Researcher: The binder covers a surface of bacterial gluconokinase where loops and helices mix nonpolar and charged side chains. It is a minibinder of 63 residues in three helices.

The target: MIVLVMGVSGAGKTTVGARLARELGWELVDADDFHPAANIEKMRAGKPLDDRDRAPWIAALAARIRQLLDEGRGAVIACSALKAAYRAQLLVDPARMRLVHLTGDPALIAARLSARKDHFMPPGLLSTQLAALEPPEDAIRADVGGTPEEIVAAVRRALGV

The starting binder: NPEEDAEFKREFLEEFAAWKKENGGASPKELLEAAQAIHEKLIKKYPGSEAAYELAKILYVDQ

Predicted structure:
Amino acid sequence: MIVLVMGVSGAGKTTVGARLARELGWELVDADDFHPAANIEKMRAGKPLDDRDRAPWIAALAARIRQLLDEGRGAVIACSALKAAYRAQLLVDPARMRLVHLTGDPALIAARLSARKDHFMPPGLLSTQLAALEPPEDAIRADVGGTPEEIVAAVRRALGV
Amino acid sequence: NPEEDAEFKREFLEEFAAWKKENGGASPKELLEAAQAIHEKLIKKYPGSEAAYELAKILYVDQ
């Protein structure tokens, strides 16, 4: 089984995903590790990325997911995956994959972002991600209102693992 | 570079707050475009800032 953990910035994808993977003895795959060198160069130069720039990033992540499936390995994939088209490409085998959407009160997410000293998220940018989000219809919804331990426990119950 | 990170964050927050104050009622798309413009200017001033690189992921990847 492979689990895709999605959500906006500040929803806890890496924290919840890392804990879930650790509790299950599965690999954590962070989408941020798959940026092509050309995209890293653009981001460090303050240049915009478009869908053409993001396509090789999504393809590389999808290829890793397919490799893990072919090897019969469990994994947690942490990726914002706000667009339905990206999720469709990442869900390479829907029968062997599950989608978890970390979601909840935007005011709670915003408050957690402002309180974090290890993360730079300027006020007002959460609204841009919420506007870009195309909500999945069939995802496991995990409420971000609890501790990481509580959220992971609820996700494991919903997954039956 | 901790000093460049601190200066980047401070200037970004100041310019973005000033822009928001002068552009009340801005759409999420307009907010994003303004943040992207400010980021492009300031990353040239602070090329050693890791905070600027991490912000680029929010502005250009998490769309």

How should I read each step?

Modeller: As a comparison with the best design so far. Both the structures and the effects on binding are predictions, not measurements, and may be mistaken.

Researcher: What do the binder substitutions Y53N in helix 3 and D62E in the tail do?

Modeller: Predicted binding is reduced, so the starting design stays. Y53 lies against the target's I40, M43 and R44, whereas the smaller asparagine reaches only R44, which loses its salt bridge to binder E50. E62 keeps the hydrogen bond to target S80 and adds Q129, but approaches the target's D32, which may repel it.

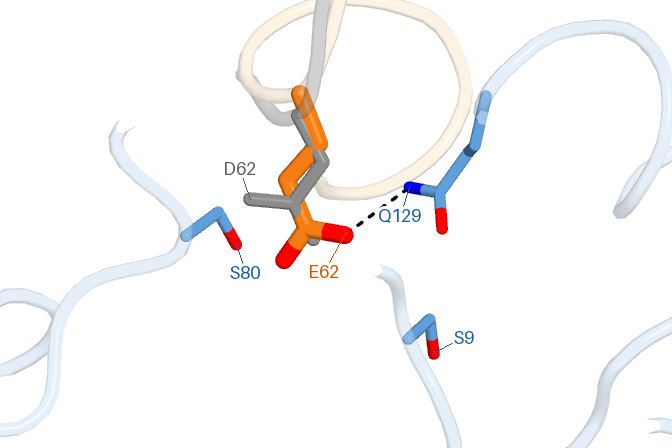
D62E beside target S9, S80 and Q129, with the old side chain gray, the new one orange and target residues blue. These views use one predicted model apiece and draw its polar contacts as dashes; a bond that most other predictions lack is treated as absent in the text.

Researcher: And I43V in helix 2 with Y60L in the tail?

Modeller: This ranks better, and both are carried forward. Y60 touches target P48 and L49, with a backbone hydrogen bond to R54. Leucine instead nestles against target M43, G46, K47 and P48 and pairs backbone to backbone with L49, suggesting a closer fit to that loop. V43 trades target R44 and G46 for A45, and binder I58 gains target S9 and Q129. Either substitution could be responsible.

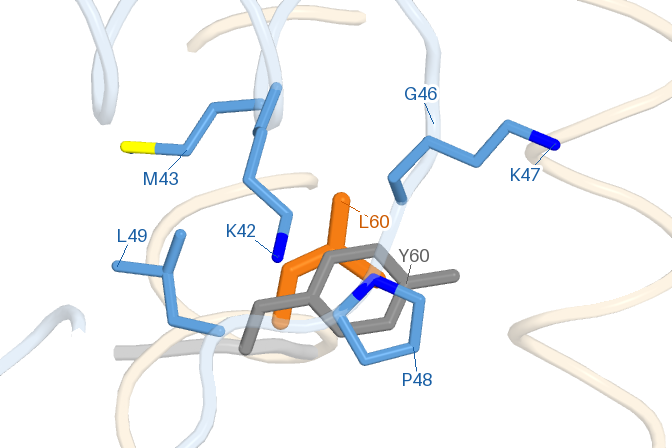
Y60L with target K42, M43 and G46 through L49.

Researcher: What about K9I in helix 1 and L59F in helix 3?

Modeller: Predicted affinity falls sharply. Isoleucine touches target F120 as lysine does, but F59 only grazes target L125, on which leucine rests. The ring may fit poorly there, and neighbouring I58 loses target S9 and Q129.

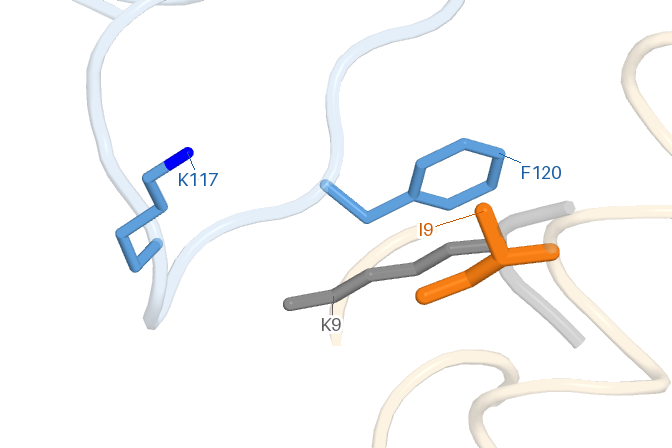
K9I with target K117 and F120.

Researcher: How does F8L in helix 1 fare with V43A?

Modeller: It ranks far worse. F8 leans on target F120, while leucine finds no lasting contact, perhaps lacking the ring's reach. A43 still meets target A45, but binder K57 loses its salt bridge to target D32.

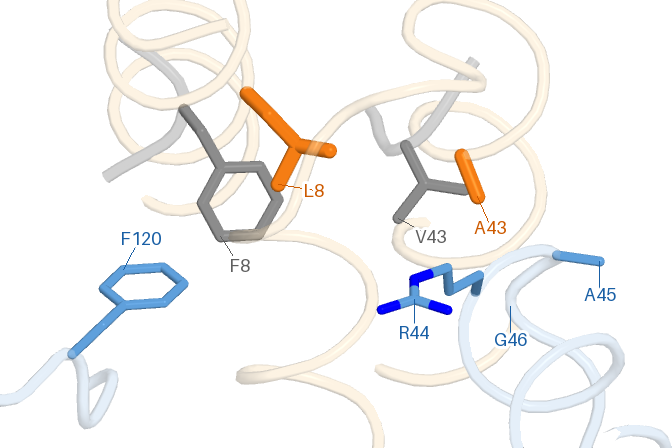
V43A and F8L with target R44, A45, G46 and F120.

Researcher: And F8V with K20I, both in helix 1?

Modeller: Predicted binding is reduced. Binder positions 8 and 12 both let go of target F120, and isoleucine cannot replace lysine's hydrogen bond to the backbone of target P123.

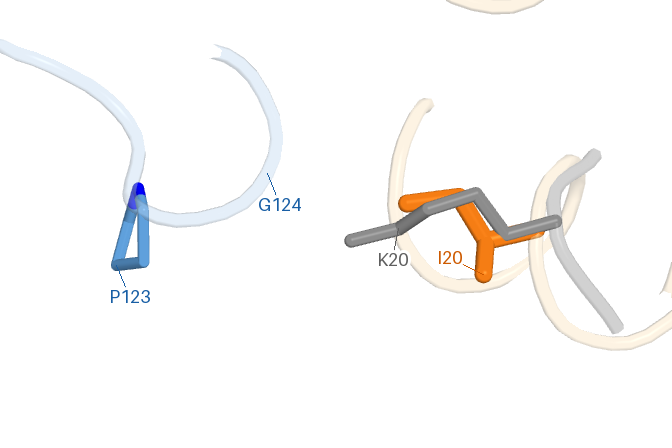
K20I with target P123 and G124.

Researcher: What happens with E33A and E40F in helix 2?

Modeller: Predicted binding is improved, making this the best design so far. Position 33 has no stable target contact either way. F40 stays against target G46 but gives up glutamate's salt bridge to K47. A flat ring may suit the exposed backbone of a glycine, though the contacts don't explain the gain or separate the substitutions.

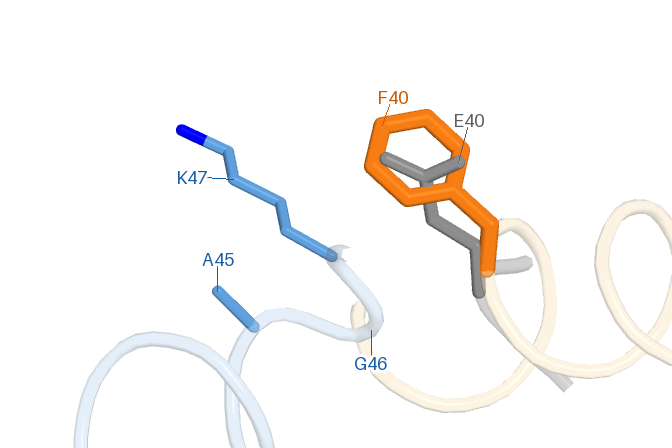
E40F with target A45, G46 and K47.

Researcher: What about V43A with L60Y?

Modeller: That step ranks worse. Alanine only brushes target A45 and its neighbours. Tyrosine exchanges the backbone bond to target L49 for one to R54 and leaves M43, G46 and K47, so both substitutions may loosen the hold on this stretch.

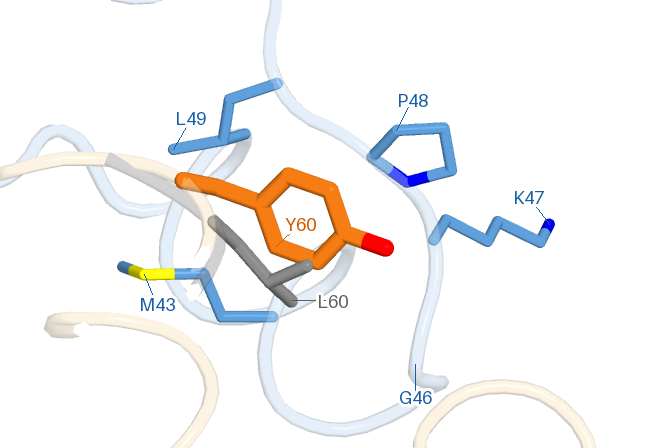
L60Y with target M43 and G46 through L49.

Researcher: And L13I in helix 1 with L32V in helix 2?

Modeller: Predicted affinity falls steeply. I13 keeps target F120 but shifts from P122 to P123, V32 keeps target T128, and the salt bridge from binder K57 disappears. Both new side chains branch near the backbone, which helices tend to dislike, and that may contribute.

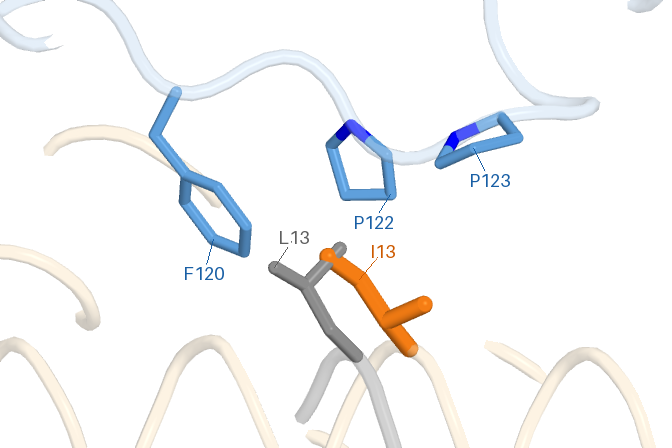
L13I with target F120, P122 and P123.

Researcher: What does K9E do alongside L31V in helix 2?

Modeller: Predicted binding is essentially unchanged, and neither is kept. Position 9 still touches target F120 despite the reversed charge, and V31 settles on target T128, which leucine only skims. Binder K20 loses its bond to target P123, suggesting that bond is dispensable.

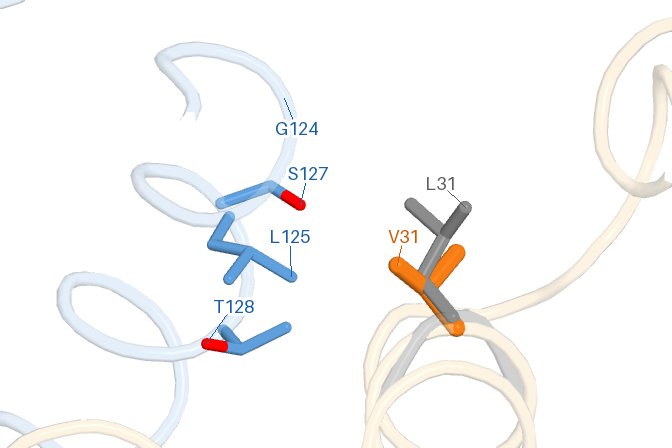
L31V with target G124, L125, S127 and T128.

Researcher: How about V43Y with V61H in the tail?

Modeller: The pair ranks far worse. Histidine keeps valine's contacts with target H35, M43, L49 and W57, even adding a hydrogen bond to H35. Y43 moves from target A45 to R44, whose salt bridge with binder E50 is lost. Crowding by tyrosine or the cost of burying polar histidine could outweigh the new bond.

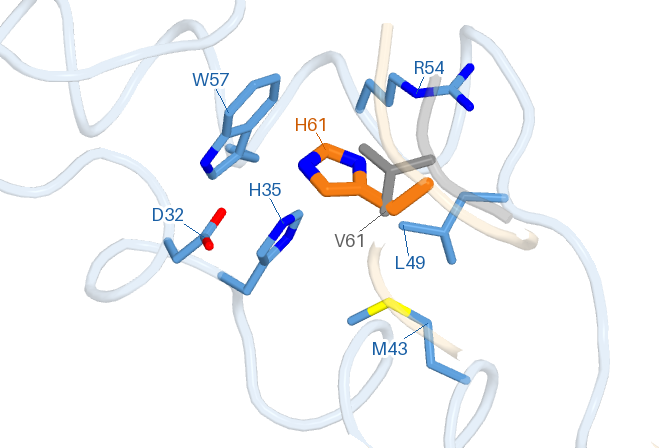
V61H with target D32, H35, M43, L49, R54 and W57.

Researcher: And K9W with L60Y?

Modeller: Predicted binding is greatly reduced. Tryptophan extends beyond target F120 to M121 and P122, but binder F8, F12 and L13 all lose F120, as though one bulky ring displaces them. Y60 again forfeits the backbone pairing with target L49.

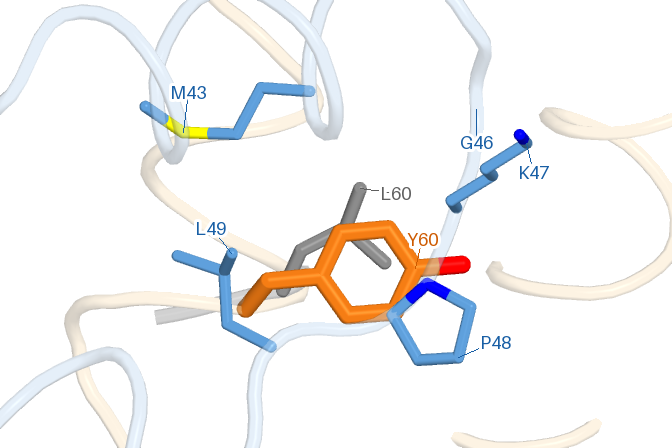
L60Y beside target M43 and G46 through L49.

Researcher: What do F16Y in helix 1 and L59P do?

Modeller: They rank far worse. Both original residues rest on target L125, but the variant cannot be placed reliably, so its contacts are unknown. Proline lacks a backbone amide hydrogen and may disrupt helix 3.

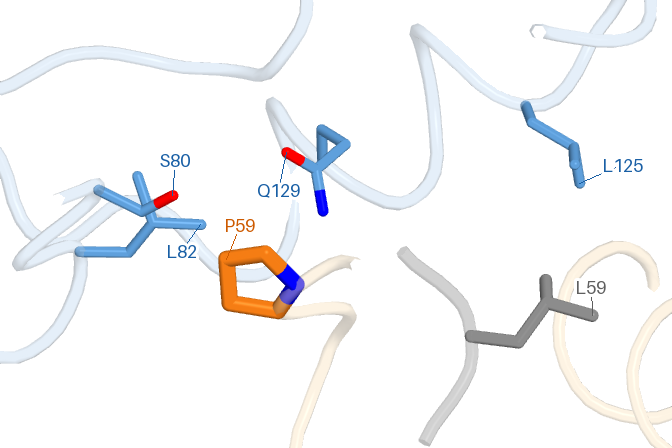
L59P laid onto the earlier design's pose, with target S80, L82, L125 and Q129.

Researcher: What about A33E with L60Y?

Modeller: Predicted affinity falls. Position 33 remains without lasting target contact. Tyrosine gains a hydrogen bond to target G46's backbone but loses M43 and the L49 backbone pairing. Each return to tyrosine ranks lower, which points toward leucine, although another substitution always accompanies it.

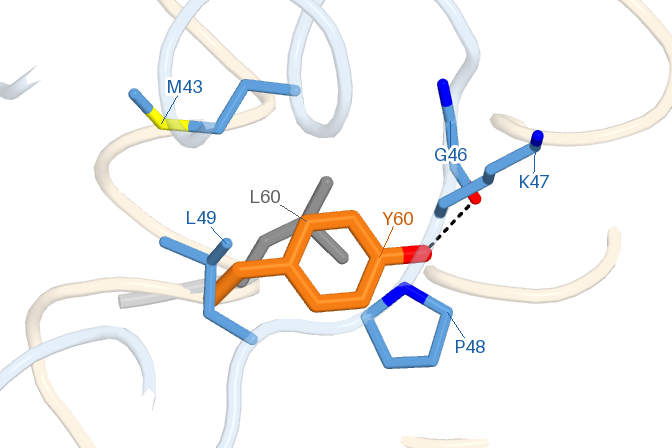
L60Y among target M43 and G46 through L49.

Researcher: And F40V with D62Y?

Modeller: This ranks worse. Valine still meets target G46, with less surface to offer. D62 touches target L82 in the best design so far, and tyrosine adds S80, K83, Y86 and a hydrogen bond to A81's backbone. The contacts alone don't explain the decline.

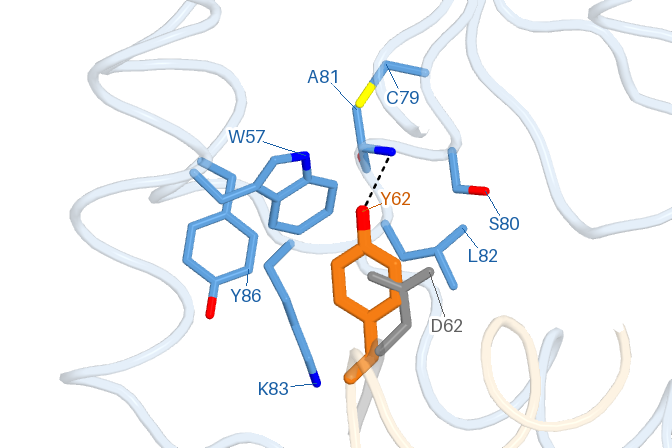
D62Y with target W57, C79 through K83, and Y86.

Researcher: How do L55M in helix 3 and Q63W at the tail's tip fare?

Modeller: Predicted affinity falls a long way. Methionine keeps target F120 and P122. Glutamine hardly engages the target, whereas tryptophan lies against its R54, W57, C79, A81 and Y86. Accommodating that ring may shift helix 3, since binder K57 loses target D32 and binder I58 loses target Q129.

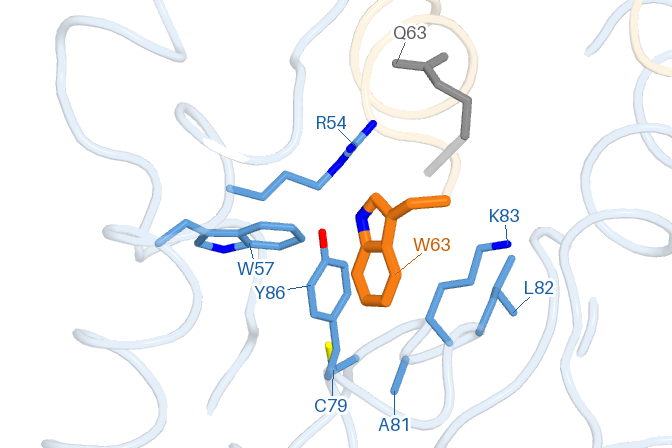
Q63W with target R54, W57, C79, A81, L82, K83 and Y86.

Researcher: What about F8R with L59R?

Modeller: Predicted binding is strongly reduced, and no dependable bound arrangement emerges. The original residues meet target F120 and L125, nonpolar partners that probably cannot compensate for burying arginine's charge.

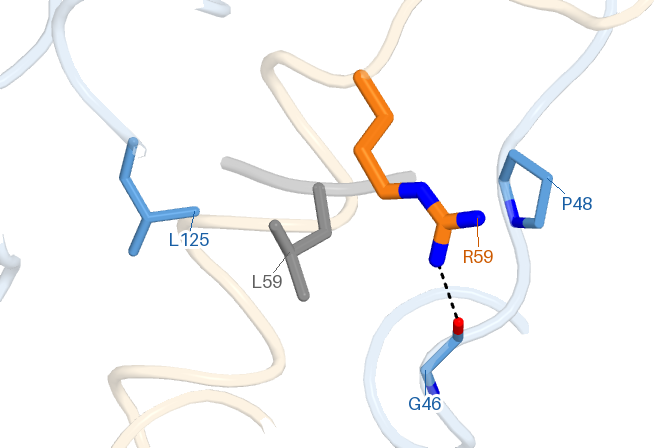
L59R with target G46, P48 and L125.

Researcher: And Q36H in helix 2 with Y53K?

Modeller: It ranks worse. Histidine firms up a glancing contact with target P48, but lysine abandons tyrosine's place on target I40, M43 and R44, perhaps repelled by the arginine. Binder E50 and K57 also lose their salt bridges.

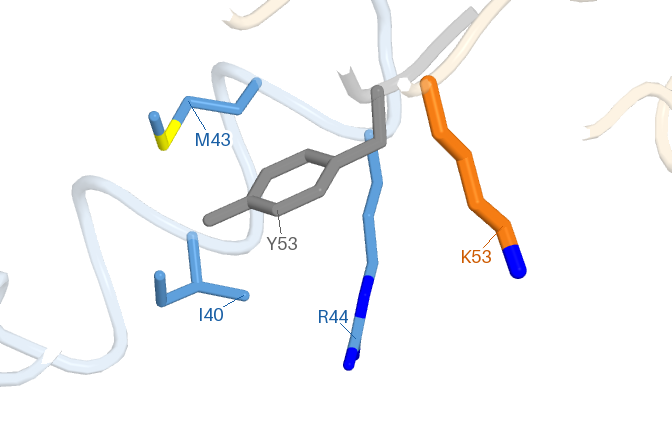
Y53K with target I40, M43 and R44.

Researcher: Which design comes out best overall?

Modeller: The one carrying E33A, E40F, I43V and Y60L. It ranks far better than the start, and its interface is predicted with confidence.

Its sequence: NPEEDAEFKREFLEEFAAWKKENGGASPKELLAAAQAIHFKLVKKYPGSEAAYELAKILLVDQ

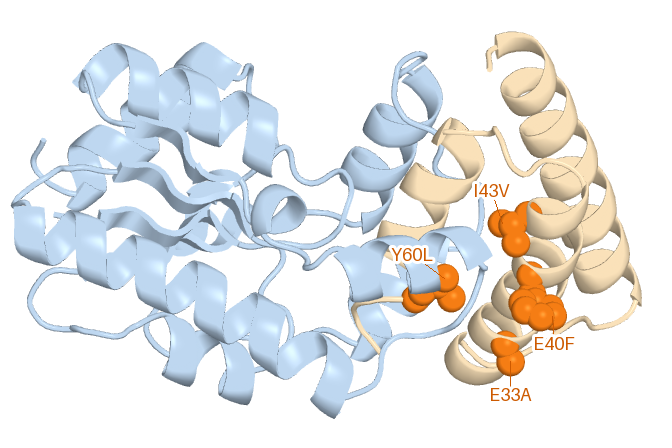
The final complex, with the target pale blue, the binder pale orange and side chains that differ from the start as orange spheres.

Researcher: So what does this target want from a binder?

Modeller: The predictions favor closely fitted nonpolar side chains, though paired substitutions make each individual preference an inference. Aromatic F8 and F12, with L13 and L55, gather around the target's F120 and P122 patch, while binder F16 and L59 cover target L125. Along the target's I40 to L49 stretch, they favor rings at binder positions 40 and 53, valine at 43 and 61, and leucine at 60 with its backbone paired to target L49. Two salt bridges complete the interface, from binder E50 to target R44 and from binder K57 to target D32.

They disfavor shrinking binder position 8, replacing the ring at 53 with a polar chain, putting proline, charge or a ring at 59, and branching near the backbone at 13 and 32. They also argue against bulky rings at 9 or in the tail, where extra contacts often come at the expense of existing ones.